# Mutating a minibinder against a Stenotrophomonas nucleotidyltransferase

Target, a Stenotrophomonas nucleotidyltransferase: MLAVIGENDRNVSEMNFSIYSQDKLKAIWREGNPFAWHLHLESAMVFTSDGTDIIDSLGEPSKYSRARADCLNFIDLFDSATTSIRMGTNSIHFELSTIFIAARNFAICYSFDKKSRPVFSRQAPLLLGEHSLRLPPTSYSTLERARILASRGIGDQIEKQQLNSTIEDLPKIRQWMARLMEGLTL

Starting binder: MTFEEKIRQLNSSFFGDLFSDSDFGAPIPEVDDSGLTPEEKELLAAQIGRIQELKELFRKRQQQ

Modelled complex:
């Protein structure tokens, strides 16, 4: 859920808002950021204090041209997390959460470069057609579960055997990212 | 809040919005460590340092 206001003291519960200033929103519109496109195409306004719909008033975002740079950022994030696991992390769930987010965001940015098939989804790595990540379903769900546990503490602990199996699959994700980089617009 | 809840809240703040590089420049929220054991304080400090390391990684690439 998105809130575009300066009011940070509203009653916050399990349905927390992502809070954006108008300047921040304008910046992602100028970048053509996939999140701006997601808001433009798929959001619905549920409240306004001044009678305006800020998302509607912003119009269409600029053309997305940062796919290569953004995808490289998520590769760096992925690589840092896998290195941390290999070197002995204090928080395996945090590093796996970081890996999940890196893979998910990489896929989203990649899909927006292809324009005919934009995907904004937690399952984006699996939804790129022939370019989809090919991973054992249990490994992907383990990454997703680590993300939920790291943020909410909800759900069963992940067995050590499943953690180890998922860690062994991480090179497959890295190879997938490297392959997809070759197809990005220069 | 318990130590585990403090860690989860810190991590959730970091993960909340990773589609804009400017969000990696936001300050890490202060976490009250009163009432934590010395071991818990050390683990909390280590996690804060790890998040800062990740934010700095993104900041370096943005300068190019």
């Amino acid at each position: 859920m998105l809130a575009v206001i300066g009011e940070n003291d509203r009653n916050v519960s399990e349905m927390n808002f992502s809070i954006y200033s108008q300047d921040k929103l304008k910046a992602i519109w100028r970048e053509g950021n996939p999140f701006a496109w997601h808001l433009h195409l798929e959001s619905a306004m549920v409240f306004t204090s001044d009678g305006t719909d800020i998302i509607d008033s912003l119009g269409e975002p600029s053309k997305y041209s940062r796919a290569r740079a953004d995808c490289l950022n998520f590769i760096d994030l992925f690589d840092s997390a896998t290195t941390s696991i290999r070197m002995g992390t204090n928080s395996i769930h945090f590093e796996l959460s970081t890996i999940f987010i890196a893979a998910r965001n990489f896929a989203i940015c990649y899909s927006f470069d292809k324009k005919s098939r934009p995907v904004f989804s937690r399952q984006a790595p699996l939804l790129l057609g022939e370019h989809s990540l090919r991973l054992p379903p249990t490994s992907y769900s383990t990454l997703e579960r680590a993300r939920i546990l790291a943020s909410r503490g909800i759900g069963d602990q992940i067995e050590k055997q499943q953690l180890n199996s998922t860690i062994e699959d991480l090179p497959k994700i890295r190879q997938w990212m490297a392959r997809l980089m070759e197809g990005l617009t220069l | 809040m318990t130590f585990e809840e403090k860690i989860r809240q810190l991590n959730s703040s970091f993960f909340g919005d990773l589609f804009s590089d400017s969000d990696f420049g936001a300050p890490i929220p202060e976490v009250d460590d009163s009432g934590l054991t010395p071991e818990e304080k050390e683990l909390l400090a280590a996690q804060i340092g790890r998040i800062q390391e990740l934010k700095e990684l993104f900041r370096k690439r943005q300068q190019q």

All structures and binding effects here were predicted by computation, and none was measured in the laboratory.

## Round 1

The binder bearing S22→A and R50→Q was predicted to fall far short of the starting design, which remained the incumbent. S22, in the binder's loop, had hydrogen-bonded to target K24. R50, on helix 2, had hydrogen-bonded to target S80, rested on F94 and formed a salt bridge with E95. Glutamine is shorter and uncharged, so it probably could not sustain that network. The variant had no reliable placement on the target, and either mutation could have contributed.

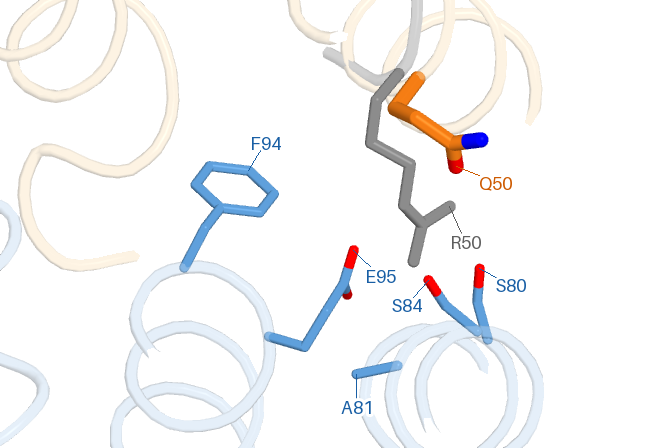
R50→Q, overlaid on the earlier pose near target S80, F94 and E95, with the old side chain gray, the new one orange and target residues blue. Dashes in these pictures mark polar contacts in a single prediction; the text counts only contacts that most of the models share.

## Round 2

The R8→Y, F15→L variant was expected to bind on par with the incumbent, and was not kept. On helix 1, tyrosine covered target S151, R152 and G153 as arginine had. The smaller leucine lost target T98 but still reached F94, S97 and I101, apparently preserving enough hydrophobic contact.

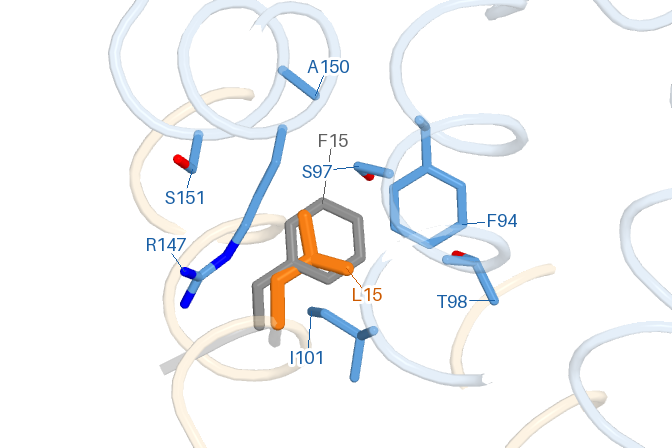
F15→L beside target F94, S97, T98, I101 and R147.

## Round 3

With L54→I and F58→M, both on helix 2, predicted affinity held steady and the incumbent stayed. I54 kept target F94 but lost L77, while M58 kept target N73 and L77 but lost F74. This hydrophobic surface seemed to tolerate some reshaping.

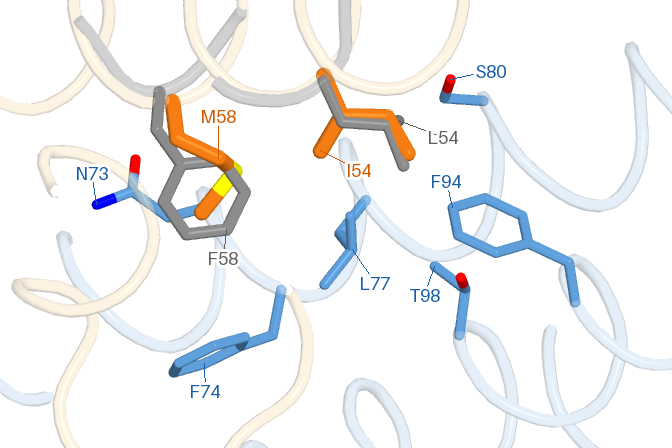
L54→I and F58→M near target N73, F74, L77 and F94.

## Round 4

The variant with N11→S, D17→S, D23→E and R50→S was predicted to bind far less tightly than the incumbent, and was discarded. N11 had touched target F94, D23 had paired with target K24, and D17 had no stable partner. No trustworthy complex emerged to show the new contacts. Serine is too short to span target S80 and E95, making the loss of R50 a recurring suspect.

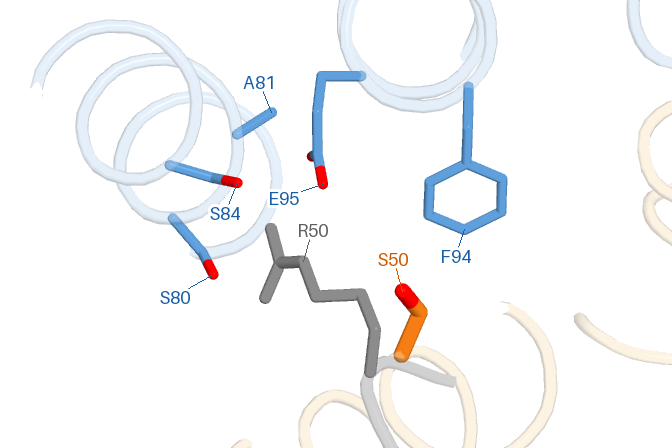
R50→S, overlaid on the earlier pose near target S80, F94 and E95.

## Round 5

For R8→W, F19→V, I51→Y and R61→M, modelled affinity was far lower than the incumbent's, so none was kept. The binder shifted, and W8 met target H93 and L149 instead of S151 through G153. V19 retained target N105 but lost I108 and F120, while Y51 stayed on target F94. M61 touched target N73 and L77 but lacked the charge to pair with D76. With so much rearranged, no single cause stood out.

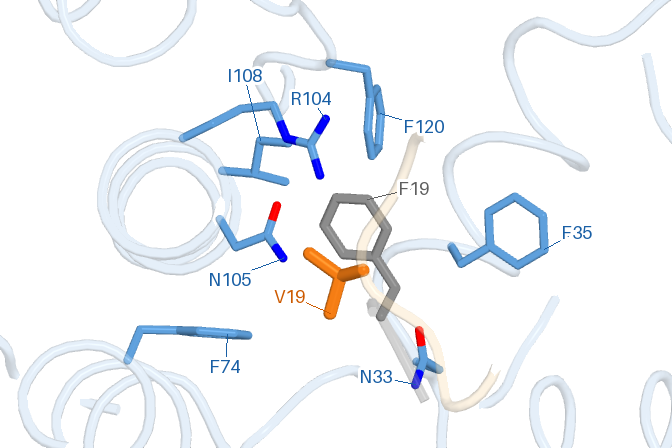
F19→V near target N33, N105, I108 and F120.

## Round 6

The binder bearing D21→S and R50→L was predicted to underperform the incumbent badly, and was set aside. D21 had paired with target R66 while lying near the like-charged D70. Leucine could supply neither the hydrogen bonds nor the salt bridge of R50. Again the binder's placement was uncertain, and replacing R50 was the common thread.

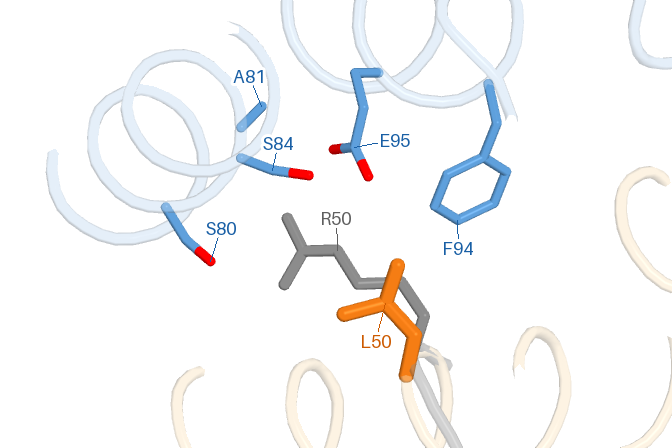
R50→L, overlaid on the earlier pose near target S80, F94 and E95.

## Round 7

The F19→E, D21→N variant was expected to bind more strongly, and became the incumbent. At the end of helix 1, E19 exchanged phenylalanine's contacts with target N105, I108 and F120 for packing on I101 and a salt bridge with R147. N21 only grazed target K24 and N33, giving up the R66 pairing but also the repulsion from D70. Binder L18 gained target L77, while binder S22 and D23 lost their bonds to K24. Better charge matching plausibly helped, though the two mutations' shares were unresolved.

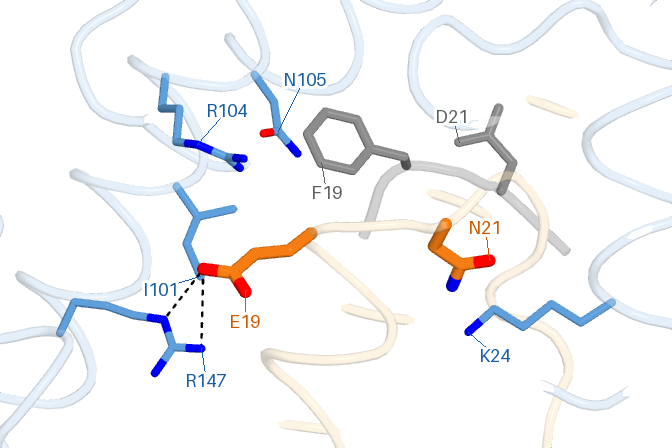
F19→E and D21→N near target K24, I101 and R147, with the old binder overlaid on the new pose.

## Round 8

With R8→D and F15→W, predicted affinity declined, and the incumbent stood. The short aspartate left target S151 through G153 and merely brushed A150. Tryptophan kept most of phenylalanine's partners, trading target T98 for A150, while binder E19 lost target I101. Lost coverage at position 8 or crowding at 15 could have explained the decline.

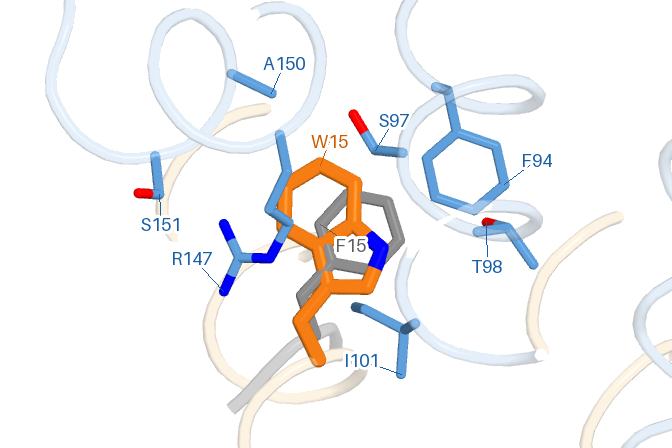
F15→W among target F94, S97, I101, R147 and A150.

## Round 9

The variant with N11→Q, F14→M, L18→M and L54→V was predicted to bind far less tightly than the incumbent, and was dropped. Q11 added a hydrogen bond to target S91, and M18 added contact with target T98. However, M14 no longer held target F94, and V54 lost F94 too and scarcely reached L77. Binder Q47 also came off F94. Uncovering that aromatic ring from several sides probably outweighed the gains.

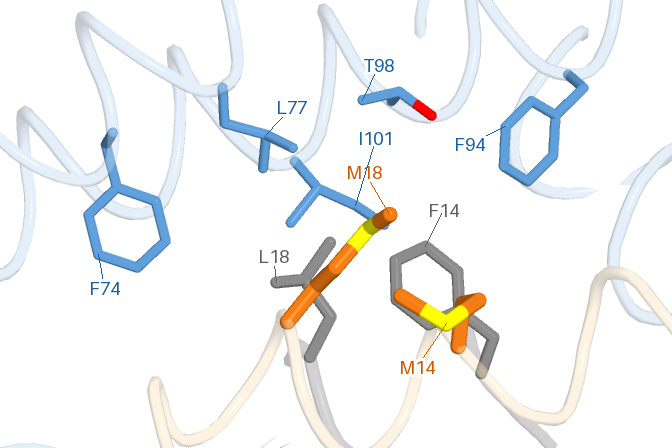
L18→M and F14→M near target L77, F94, T98 and I101.

## Round 10

For R8→Y and E19→Q, modelled affinity was about the same as the incumbent's, and neither was adopted. Y8 added target A150 to arginine's contacts. Q19 left target I101 and R147 to lie against F35. The R147 salt bridge thus looked dispensable here, at least with a polar residue still at 19.

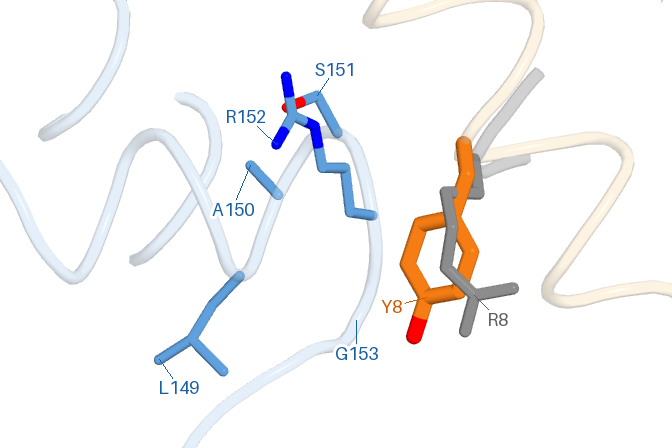
R8→Y along target A150, S151, R152 and G153.

## Round 11

The binder bearing R8→Q, G16→E, Q47→H and L57→M was predicted to outperform the incumbent, and replaced it. Q8 kept only target S151, and E16 lightly touched target S18, Y20 and K24, where glycine had no lasting contact. H47 stayed on target F94, while M57 extended from target D76 to L77. Binder F15 gained target A150 and S151, and D23 recovered its salt bridge with K24. Fuller packing may have helped, as may glutamate's greater helix propensity than glycine's, but no mutation was tested alone.

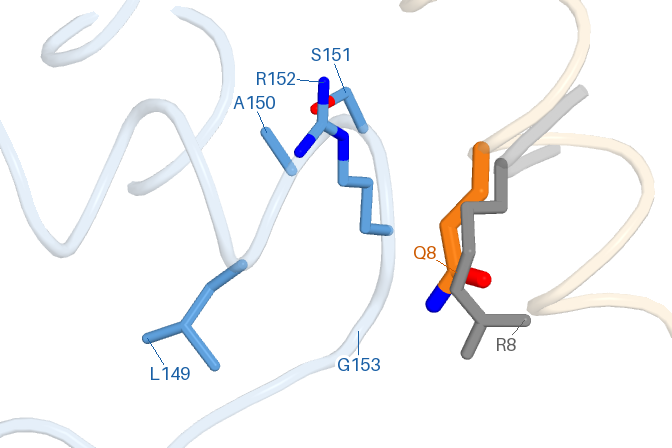
R8→Q beside target S151, R152 and G153.

## Round 12

The S13→K, E19→L, S20→G, P38→D variant was expected to bind more weakly than the incumbent, and was rejected. Positions 13 and 38 had no stable target contact before or after. L19 traded the salt bridge with target R147 for packing on F35 and F120. G20 lost serine's hydrogen bonds to target K24 and N33, and binder F15 lost target R147, A150 and S151. A hydrophobic residue at 19 followed by a flexible glycine may have unsettled helix 1.

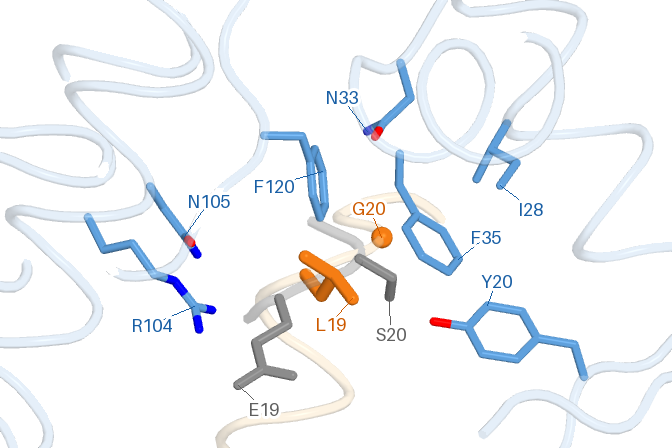
E19→L and S20→G near target Y20, N33, F35 and F120.

## Round 13

With D17→A, N21→F, L54→E and R61→A, predicted affinity held steady, leaving the incumbent in place. N21 had by then hydrogen-bonded to target D70, whereas F21 spread across target P34, F74, N105, I108, C109 and F120. A17 and A61 gave up salt bridges with target K24 and D76, respectively. E54 lost target F94 and hydrogen-bonded to S80, but lay near the like-charged E95. The new aromatic packing may have offset these costs.

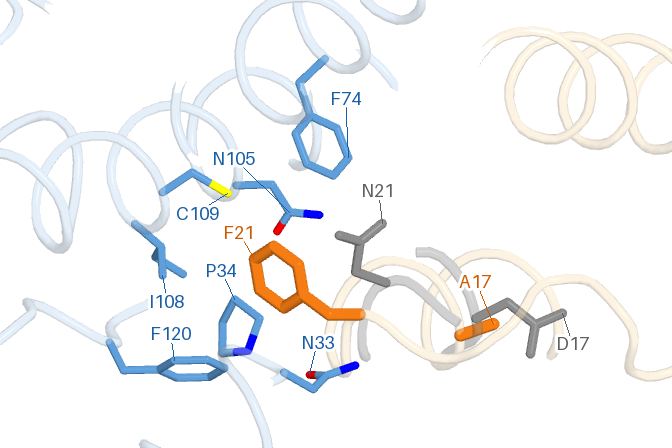
N21→F and D17→A, with target P34, F74, N105, I108, C109 and F120.

## Round 14

The L18→W, R50→A variant was predicted to bind far less tightly than the incumbent, and was not retained. L18 had fitted against target L77 and I101, where tryptophan might have been too bulky. Alanine had no side-chain groups to bond with target S80 or E95. As with every earlier replacement of R50, no dependable binding position was found.

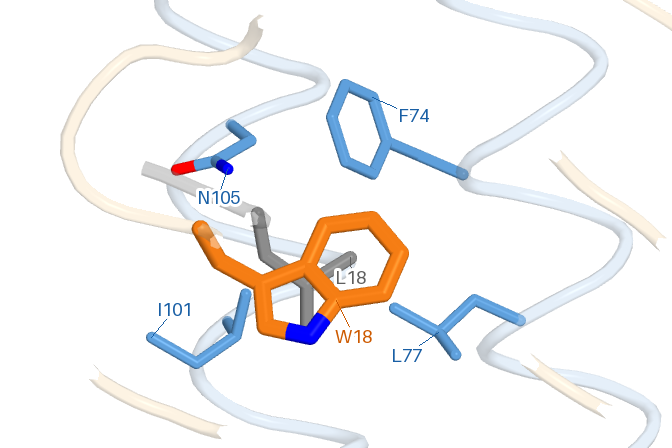
L18→W near target F74, L77, I101 and N105.

## Round 15

For S12→A, A26→V, L54→I and R61→K, modelled affinity was higher, making this variant the incumbent. A12 lost serine's hydrogen bond to the backbone of target S151, and position 26 remained without a stable contact. I54 preserved packing on target L77 and F94. K61 kept target N73 and the D76 salt bridge, and also packed against D76. Binder E19 gained a backbone hydrogen bond to target N105, while D17 lost its pairing with K24. These modest shifts did not clearly explain the gain.

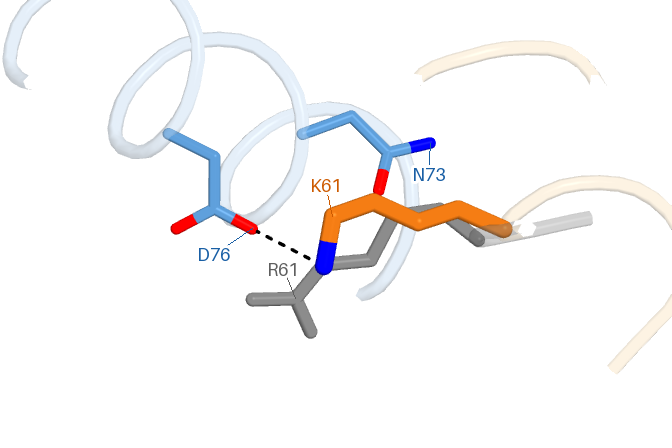
R61→K beside target N73 and D76.

## Round 16

The binder bearing F3→L and D17→L was predicted to perform like the incumbent, which was retained. D17 had only skimmed target K24, and neither F3 nor the two leucines made lasting contact. There was seemingly little at either position to gain or lose.

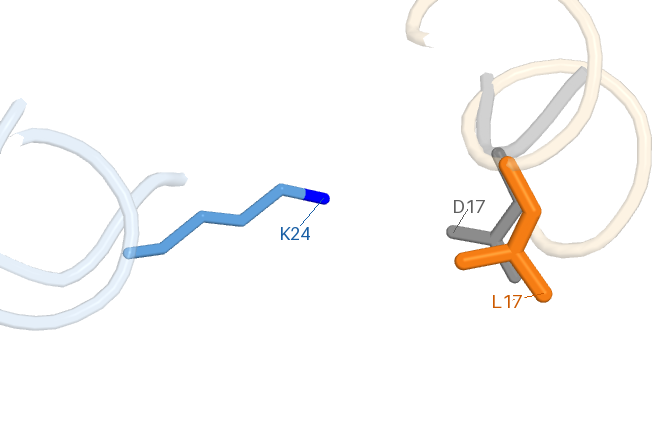
D17→L near target K24.

## Round 17

The Q8→R, E16→G, E19→F, N21→D variant was expected to bind far more weakly than the incumbent, and was discarded. These mutations restored starting residues. R8 regained target R152 and G153, but G16 lost a hydrogen bond to target S18. F19 touched target F35 and N105 without the R147 salt bridge. D21 paired with target R66 again, yet its charge now opposed D70, which asparagine had hydrogen-bonded. Binder F15 and L18 also lost packing. The result supported these four earlier mutations as a group.

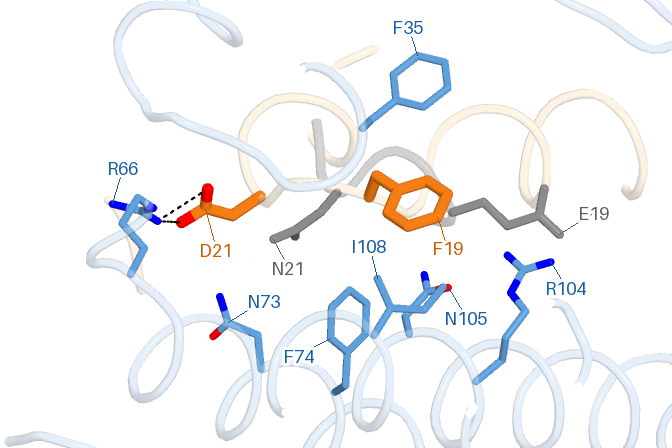
E19→F and N21→D near target F35, R66, F74 and N105.

## What the target wants from a binder

The best design came from round 15 and was predicted to bind far better than the start. It carried R8→Q, S12→A, G16→E, F19→E, D21→N, A26→V, Q47→H, L54→I, L57→M and R61→K.

Final binder: MTFEEKIQQLNASFFEDLESNSDFGVPIPEVDDSGLTPEEKELLAAHIGRIQEIKEMFRKKQQQ

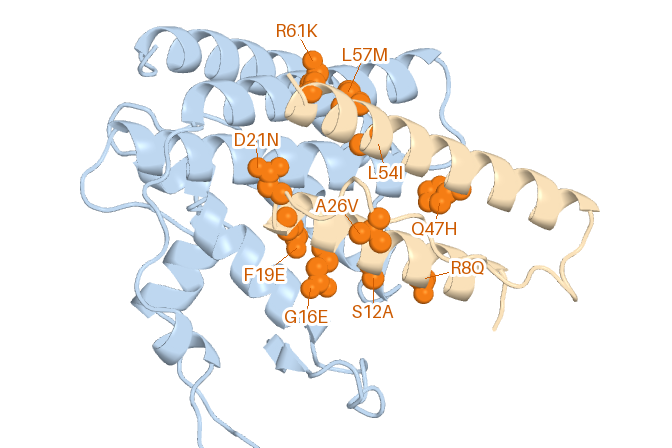
The final complex, with the target pale blue, the binder pale orange and side chains differing from the start shown as orange spheres.

The predictions favored a largely hydrophobic face over target F94, L77 and I101. Binder N11, F14, F15, H47, I51 and I54 surrounded F94, while L18, I54, M57 and F58 covered L77, and F15 and L18 met I101. Conservative swaps at 15, 54 and 58 were tolerated, but variants that stripped several contacts from F94 or put tryptophan at 8, 15 or 18 fared poorly.

Among polar contacts, the predictions most consistently favored arginine at 50, facing target S80 and E95, although it was never mutated alone. They preferred glutamate or glutamine at 19 to a hydrophobic residue, and an uncharged asparagine or phenylalanine at 21 to aspartate beside target D70. Glutamate at 16, serine at 20 and lysine at 61 suited target S18, N33 and D76, respectively, though the D76 salt bridge appeared replaceable. Since mutations always came in groups, each of these preferences remained an inference.